The target was MxaD protein from Pseudomonadota, possibly a single domain of it: MNIRIRAAALAAGLLALPALAHGPTPHKADETVVIARPPTDVWKAIGDFDGLARWNPAVKQSAASNGNAPGSERTVVLATGGQLVDSLDTYDAAAMSYSYRLYQENVEVFPVSYYTAELSVKATDGGSEVLWSARFYRGDTHNDPPENLNDEAAQQAIHRFFRTGLDHLKKTLEK

The starting binder was a nanobody, numbered sequentially rather than by an antibody scheme: QVQLVESGGGLVQPGRSLRLSCAASGYTISFFEVAWYRQAPGKQRELVASIVFRDFTYYADSVKGRFTISRDNGKNTVYLQMNSLKPEDTAVYYCNVWPKDYWGQGTQVTVSS

Predicted starting complex, target first:
């Protein structure tokens, strides 16, 4: 009895460790805003990687180690306290887009891990559309995460972060 | 010009193994999310496995413990090792790179007696 239970768990568990093979589910966030301004005006406002604090009120301070060059590390000091670090992956001023990934997480103040994001501007008939997209995982990637680090917490945090910035950008540029 | 080329598919008997490759050219994939999807005829495409930076991985329940995703950044290539293949693994397998949303053309895997 005991040997079969323990032996089965050990033998099956070593090759089929569900926790090691399972992983948390990836999530996606897409937020947009339409702004009645030319794309070049919008890109001037948001196109600097180090300039996040200038247009997103969720960010108290932002600074990057190497401007808009790939590999630049952006320290983001949150208005609510604490900081995280992003790394710039791609920058394309002609396409009005850049992408970045989470380099140094801080799940206690922003309960999201392993994110990759892209910010872009495109022309529309009446002005511009800004798209802020991410794929991400919850802050605690183990099974049974605490409520403050679970999937819902991560989704709420990243959508609020994007929405806060995009709504303020629209209000500022359309004055 | 960016290309993703899947290879390594084929016809195999149940219980056998295959290793799929997704080789990227014109585009460095080392820090992007790379995923394997599969689609059987008449079915919706489904996520099979993904790998992100620092080699953090995800597996669908249907393949966990049997499939392993890995990355060789020196070769700009992502692999899917598929062990203990079953007939229900029969599908066209696609690799995808995000956020640029590039897709390969797919490689057929058929598991049949």
């Amino acid at each position: 009895m005991n040997i079969r239970i323990r032996a089965a768990a050990l033998a099956a568990g070593l090759l089929a460790l569900p926790a090691l093979a399972h992983g948390p589910t990836p999530h996606k966030a897409d937020e947009t805003v339409v702004i009645a301004r030319p794309p070049t005006d919008v890109w001037k406002a948001i196109g600097d990687f180090d300039g996040l604090a200038r247009w997103n009120p969720a960010v108290k301070q932002s600074a990057a180690s190497n401007g808009n060059a790939p590999g630049s590390e952006r320290t983001v000091v949150l208005a609510t306290g604490g900081q995280l670090v992003d790394s710039l992956d791609t920058y394309d001023a002609a396409a009005m887009s850049y992408s970045y990934r989470l380099y140094q997480e801080n799940v206690e103040v922003f309960p999201v891990s392993y994110y990759t994001a892209e910010l872009s501007v495109k022309a529309t008939d009446g002005g511009s559309e800004v798209l802020w997209s991410a794929r991400f995982y919850r802050g605690d990637t183990h099974n049974d995460p605490p409520e403050n680090l679970n999937d819902e917490a991560a989704q709420q945090a990243i959508h609020r972060f994007f929405r806060t910035g995009l709504d303020h950008l629209k209000k500022t540029l359309e004055k | 010009q960016v290309q993703l080329v899947e290879s390594g598919g084929g016809l195999v008997q149940p219980g056998r193994s295959l290793r799929l490759s997704c080789a990227a050219s014109g585009y460095t994939i080392s820090f992007f999310e790379v995923a394997w999807y599969r689609q059987a005829p008449g079915k919706q495409r489904e996520l099979v496995a993904s790998i992100v930076f620092r080699d953090f991985t995800y597996y669908a329940d249907s393949v966990k413990g049997r499939f392993t995703i890995s990355r060789d950044n020196g070769k700009n290539t992502v692999y899917l090792q598929m062990n203990s293949l079953k007939p229900e693994d029969t599908a066209v397998y696609y690799c995808n790179v995000w956020p640029k949303d590039y897709w390969g053309q797919g490689t057929q895997v058929t598991v049949s007696s």

Every structure and every change in binding described here was predicted, not measured.

The first candidate, the F53L and R54I double mutant, was predicted to bind the target less avidly than its parent, the starting design. In the parent's CDR2 loop, F53 lay against target R101, L102 and Y114, while R54 hydrogen-bonded to the backbone of target Y103. The candidate could not be placed reliably on the target. An aromatic ring and a hydrogen-bond donor had gone together, so neither change could be blamed alone, and both were dropped.

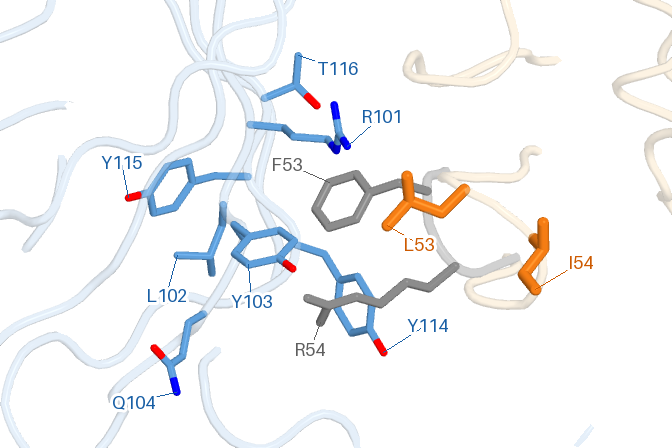
F53L and R54I are overlaid on the parent's pose near target R101, Y103 and Y114, with old side chains gray, new ones orange and target residues blue. Dashes in these pictures mark polar contacts in a single prediction; a bond that most other predictions lack is treated as absent in the text.

With F53L alone, the binder was expected to hold the target less firmly than the parent. Again no dependable pose emerged, although R54 was now intact. Leucine is hydrophobic but lacks phenylalanine's flat face, which probably suited the ring of target Y114 and the long side chain of target R101. The starting design remained the parent.

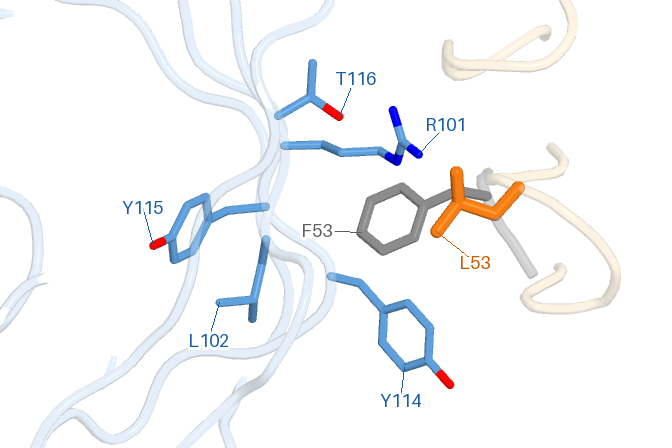
F53L is overlaid on the parent's pose beside target R101, L102 and Y114.

The predicted outcome of F31N was a gain in binding. In CDR1, F31 had rested against target D89 and R101, whereas N31 made a hydrogen bond to R101 through its own backbone. A smaller, polar side chain may have sat more comfortably beside these charged residues than a greasy ring, letting the main chain approach. This candidate became the parent.

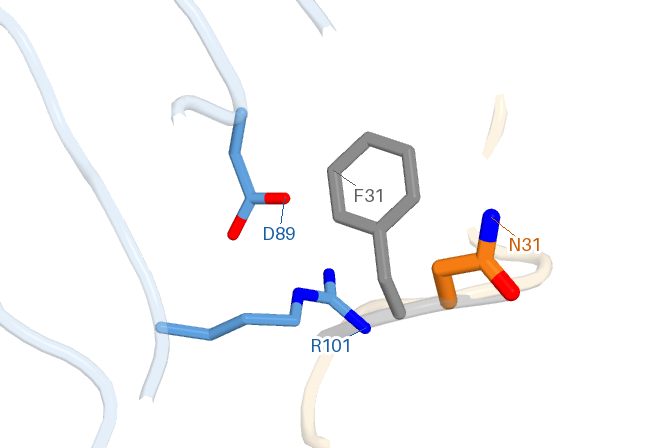
F31N is shown with target D89 and R101.

The E33W and D55N mutant was computed to bind far more avidly than the parent. E33, in CDR1, had formed a salt bridge with target R135. W33 instead spread across target P26, T116, R135, F136 and Y137 and hydrogen-bonded to T116. Binder position 55, in CDR2, made no lasting contact before or after, and N31 traded its hydrogen bond for packing against target R101. The broad indole ring looked the likelier source of the gain, though this candidate could not separate the changes. Both were carried forward.

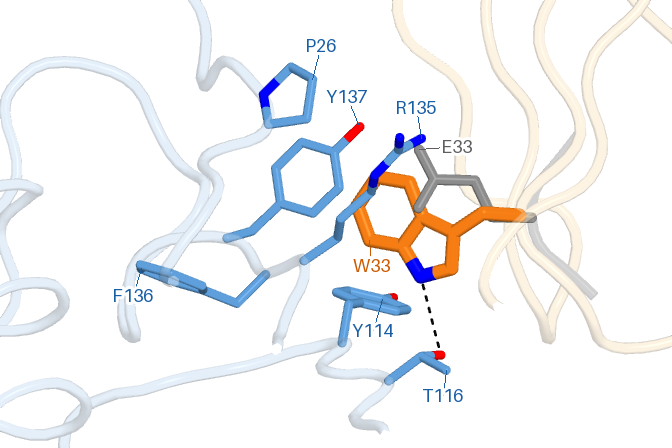
E33W is shown among target P26, T116, R135, F136 and Y137.

With V52I, the binder was predicted to hold the target far less firmly. V52, in CDR2, had only grazed target Y114, T116 and Y137, and the candidate had no trustworthy pose. Such light contacts did not explain so large a loss, although the extra carbon may have crowded a tight space. Valine stayed.

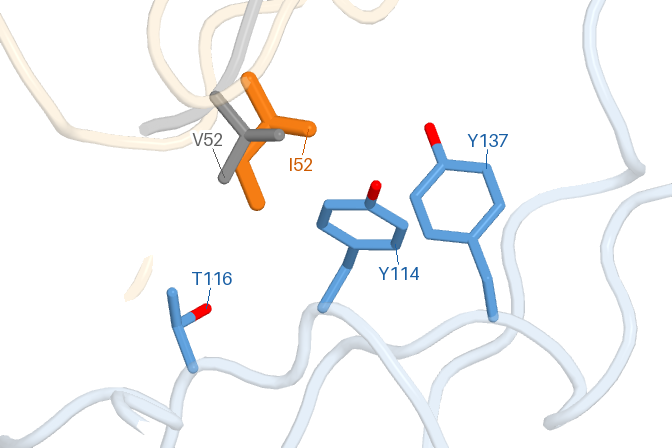
V52I is shown near target Y114, T116 and Y137.

The computed outcome of F53I was a large loss of binding. The parent's F53 pressed against target R101, Y114 and Y115, but with isoleucine the binder could not be positioned with confidence. As with leucine, hydrophobicity alone seemed insufficient, pointing to a need for the ring's shape. The change was discarded.

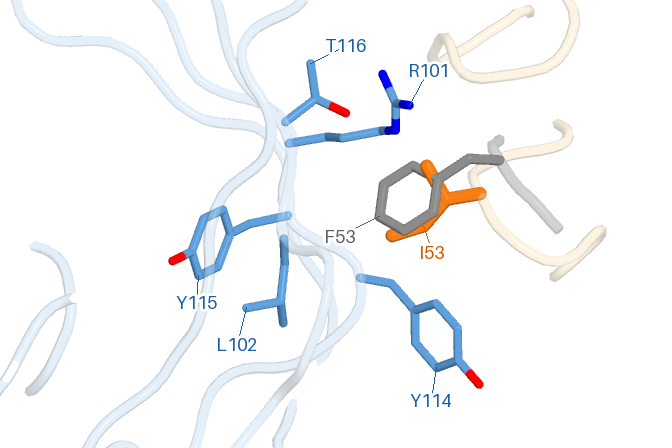
F53I is shown with target R101, Y114 and Y115.

The Y58L mutant was expected to bind far less avidly than the parent. Y58, in CDR2, had lain along T25 and P26 in a target loop, and the candidate yielded no reliable complex. Aromatic rings often stack well on proline, so leucine may have matched this surface poorly, but it also lacked tyrosine's reach and hydroxyl. Y58 was retained.

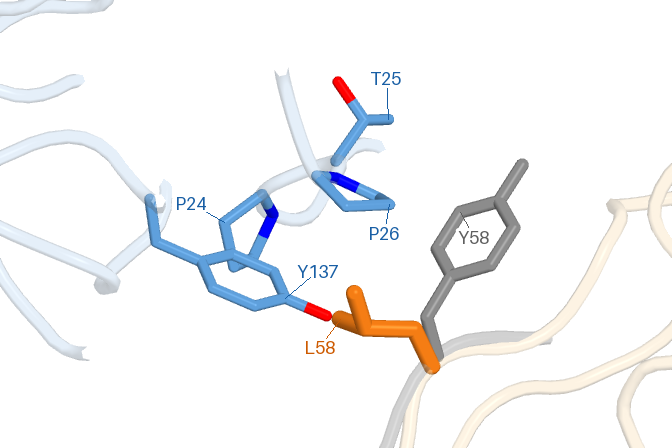
Y58L is overlaid on the parent's pose beside target P24, T25 and P26.

With F32I and S50F together, the modelled binder held the target far less firmly. F32, in CDR1, had leaned on target D89 and T90, while S50, in CDR2, just brushed target P26 and Y137. No credible pose was available for the new residues. Removing a ring at 32, forcing one in at 50, or both could have done the damage, and neither change was kept.

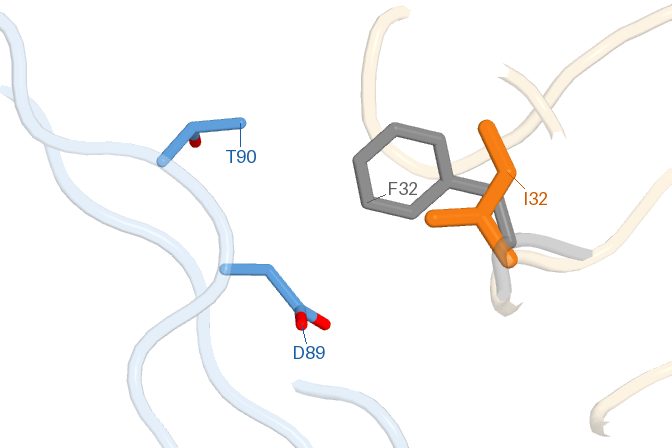
F32I is overlaid on the parent's pose next to target D89 and T90.

F56W brought a large predicted loss of binding. In CDR2, F56 had nestled among the target loop residues P24, Y114, Y137 and T141. The candidate's placement was uncertain, but a plausible reading was that tryptophan's fused rings were too bulky for a site that a single ring already filled. The parent was unchanged.

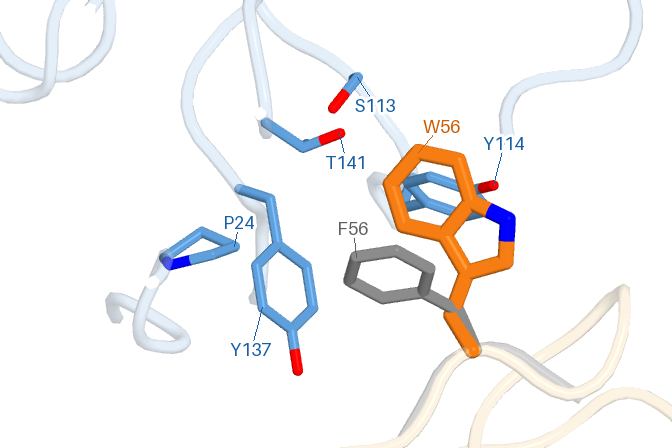
F56W is overlaid on the parent's pose among target P24, Y114, Y137 and T141.

The Y58F mutant was predicted to bind far less avidly than the parent. F58 still met target P26 but no longer reached T25, and binder K64 picked up a contact with target H22. Since both leucine and phenylalanine fared badly here, tyrosine's hydroxyl appeared to matter. It had shown no hydrogen bond to the target, however, so the contacts explained the loss only in part. Tyrosine stayed.

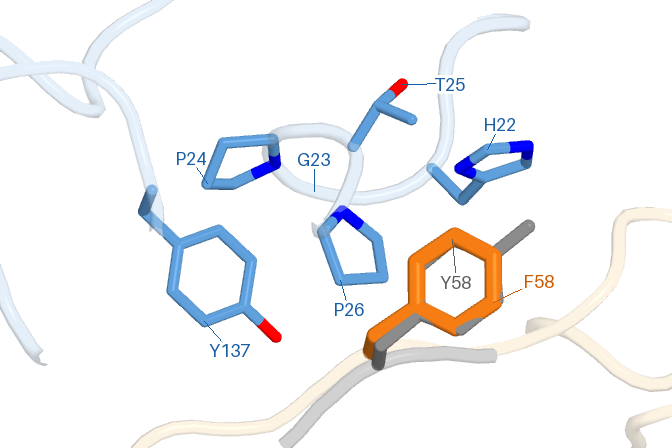
Y58F is shown with target H22, T25 and P26.

With W98F, the binder was computed to hold the target more firmly. In CDR3, W98 had covered the target strand residues T116, S133, A134 and R135. F98 kept these and added A117. Elsewhere, binder L47 came against target P26, and binder K100 gained a hydrogen bond to target S97 and another, through its own backbone, to target E118. The smaller ring may have let the loop settle closer to the strands, benefiting its neighbors. This candidate became the parent.

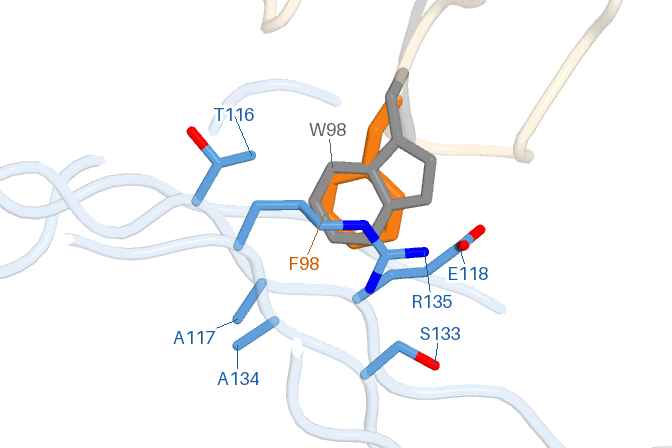
W98F is shown against target T116, A117, S133, A134 and R135.

The expected outcome of N31R was a loss of binding. By now N31 made only glancing contact with target R101. R31 formed a salt bridge with target D89, and binder F32 gained contact with target T90, but the new positive charge also sat close to that of R101. Repulsion, along with the cost of stripping water from arginine, probably outweighed the salt bridge. N31 was kept.

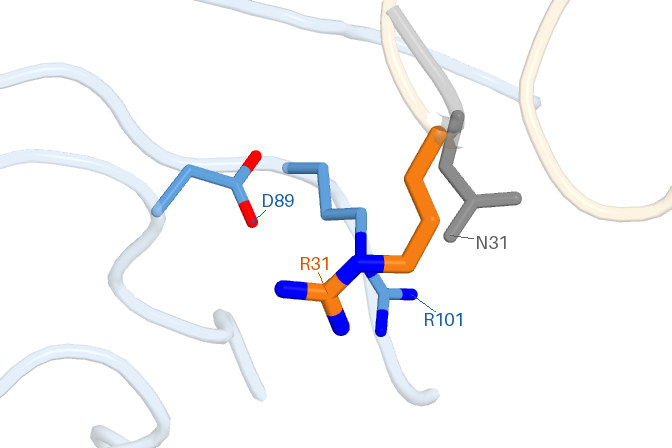
N31R is shown beside target D89 and R101.

The W33E mutant was predicted to bind far less avidly than the parent. Glutamate restored the salt bridge with target R135 but gave up tryptophan's contacts with P26, T116, F136 and Y137. Binder F98 also lost target A117 and S133, and binder P99 lost target S99. New contacts from binder S50, V52 and D61 evidently did not compensate. Because N55 remained, this reversal isolated position 33 and supported tryptophan as a major source of the earlier gain. W33 stayed.

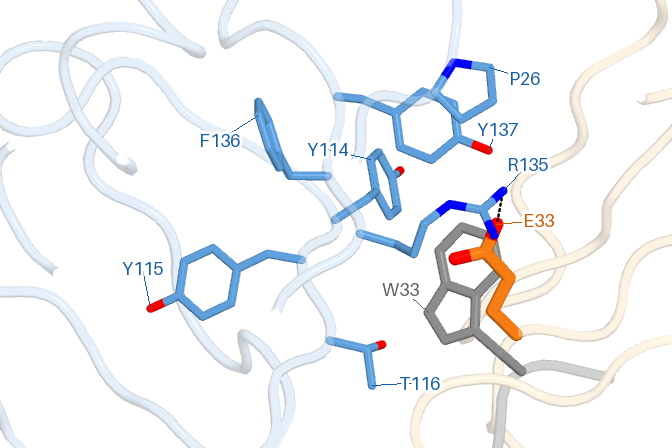
W33E is shown among target P26, T116, R135 and Y137.

With R54F and D101G, the binder was expected to hold the target far less firmly. R54 had hydrogen-bonded to the backbone of target Y103 and rested on target Y114, while the binder's D101, in CDR3, only skimmed target R135. The candidate had no convincing pose. Phenylalanine's side chain could not supply that hydrogen bond, and glycine may have loosened CDR3, but their effects could not be separated. Both were dropped.

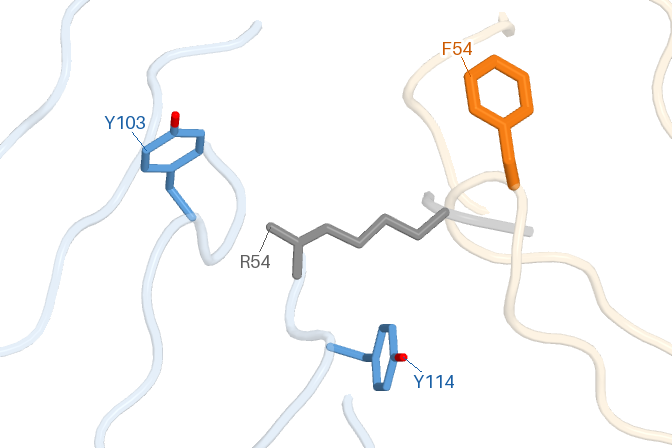
R54F is overlaid on the parent's pose near target Y103 and Y114.

The modelled outcome of F56Y was no real change in binding. Y56 touched target P24, Y114, Y137 and T141, just as F56 had. The site apparently had room for a hydroxyl without rewarding it, whereas tryptophan's extra ring had been costly. The parent kept F56.

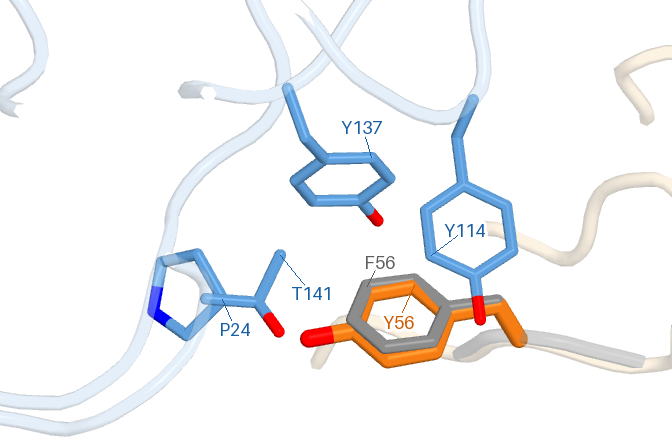
F56Y is shown among target P24, Y114, Y137 and T141.

The F53M mutant was computed to bind far less avidly than the parent. M53 still reached target R101 and Y114 but lost L102 and Y115. Binder F32 gained contact with target T90, while binder R54 lost its hydrogen bond to the backbone of target Y103. Together with the leucine and isoleucine results, this suggested that the rigid ring both filled its site and helped position the neighboring residue. F53 stayed.

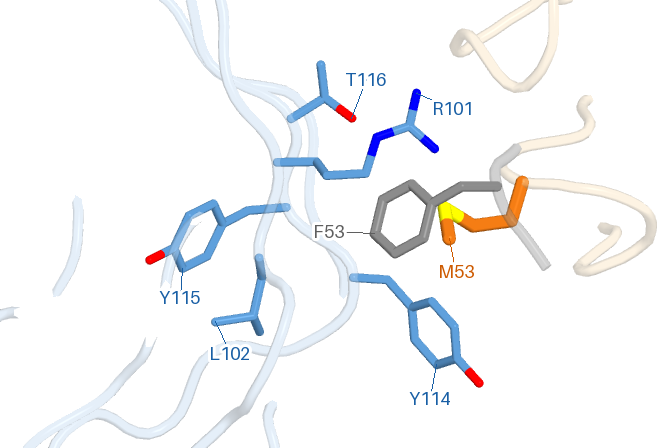
F53M is shown with target R101, L102, Y114 and Y115.

The best design overall carried F31N, E33W, D55N and W98F, and was predicted to bind far more strongly than the starting nanobody.

Its sequence was: QVQLVESGGGLVQPGRSLRLSCAASGYTISNFWVAWYRQAPGKQRELVASIVFRNFTYYADSVKGRFTISRDNGKNTVYLQMNSLKPEDTAVYYCNVFPKDYWGQGTQVTVSS

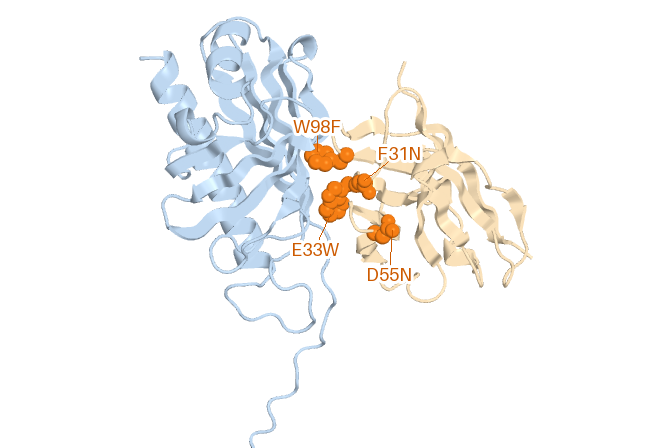
The whole final complex is shown with the target pale blue, the binder pale orange and the side chains that differ from the start as orange spheres.

Against this target, the predictions favored an aromatic binding surface with each ring sized to its site. Binder position 33 did best with tryptophan, whose broad packing and hydrogen bond to target T116 outperformed a salt bridge to target R135. Position 53 favored phenylalanine against target R101 and Y114, position 56 accepted phenylalanine or tyrosine, and position 58 favored tyrosine beside target T25 and P26. At 98, phenylalanine suited the target's strands better than tryptophan.

Around those rings, the favored design placed a small, neutral asparagine at 31, valine at 52 against target Y114, and F32 against target D89, with further packing from binder L47 and P99. Polar links ran from binder R54 to the backbone of target Y103, from binder K100 to target S97 and E118, and from the binder's framework Y37 to target K28, although none of these binder residues was changed on its own.

The predictions disfavored aliphatic replacements for the rings at 53 and 58, removal of the hydroxyl at 58, isoleucine at 52, tryptophan at 56, and a positive charge at 31 next to target R101. The pairs F32I with S50F and R54F with D101G were also best avoided, though the share of each change in those predicted losses remained unknown.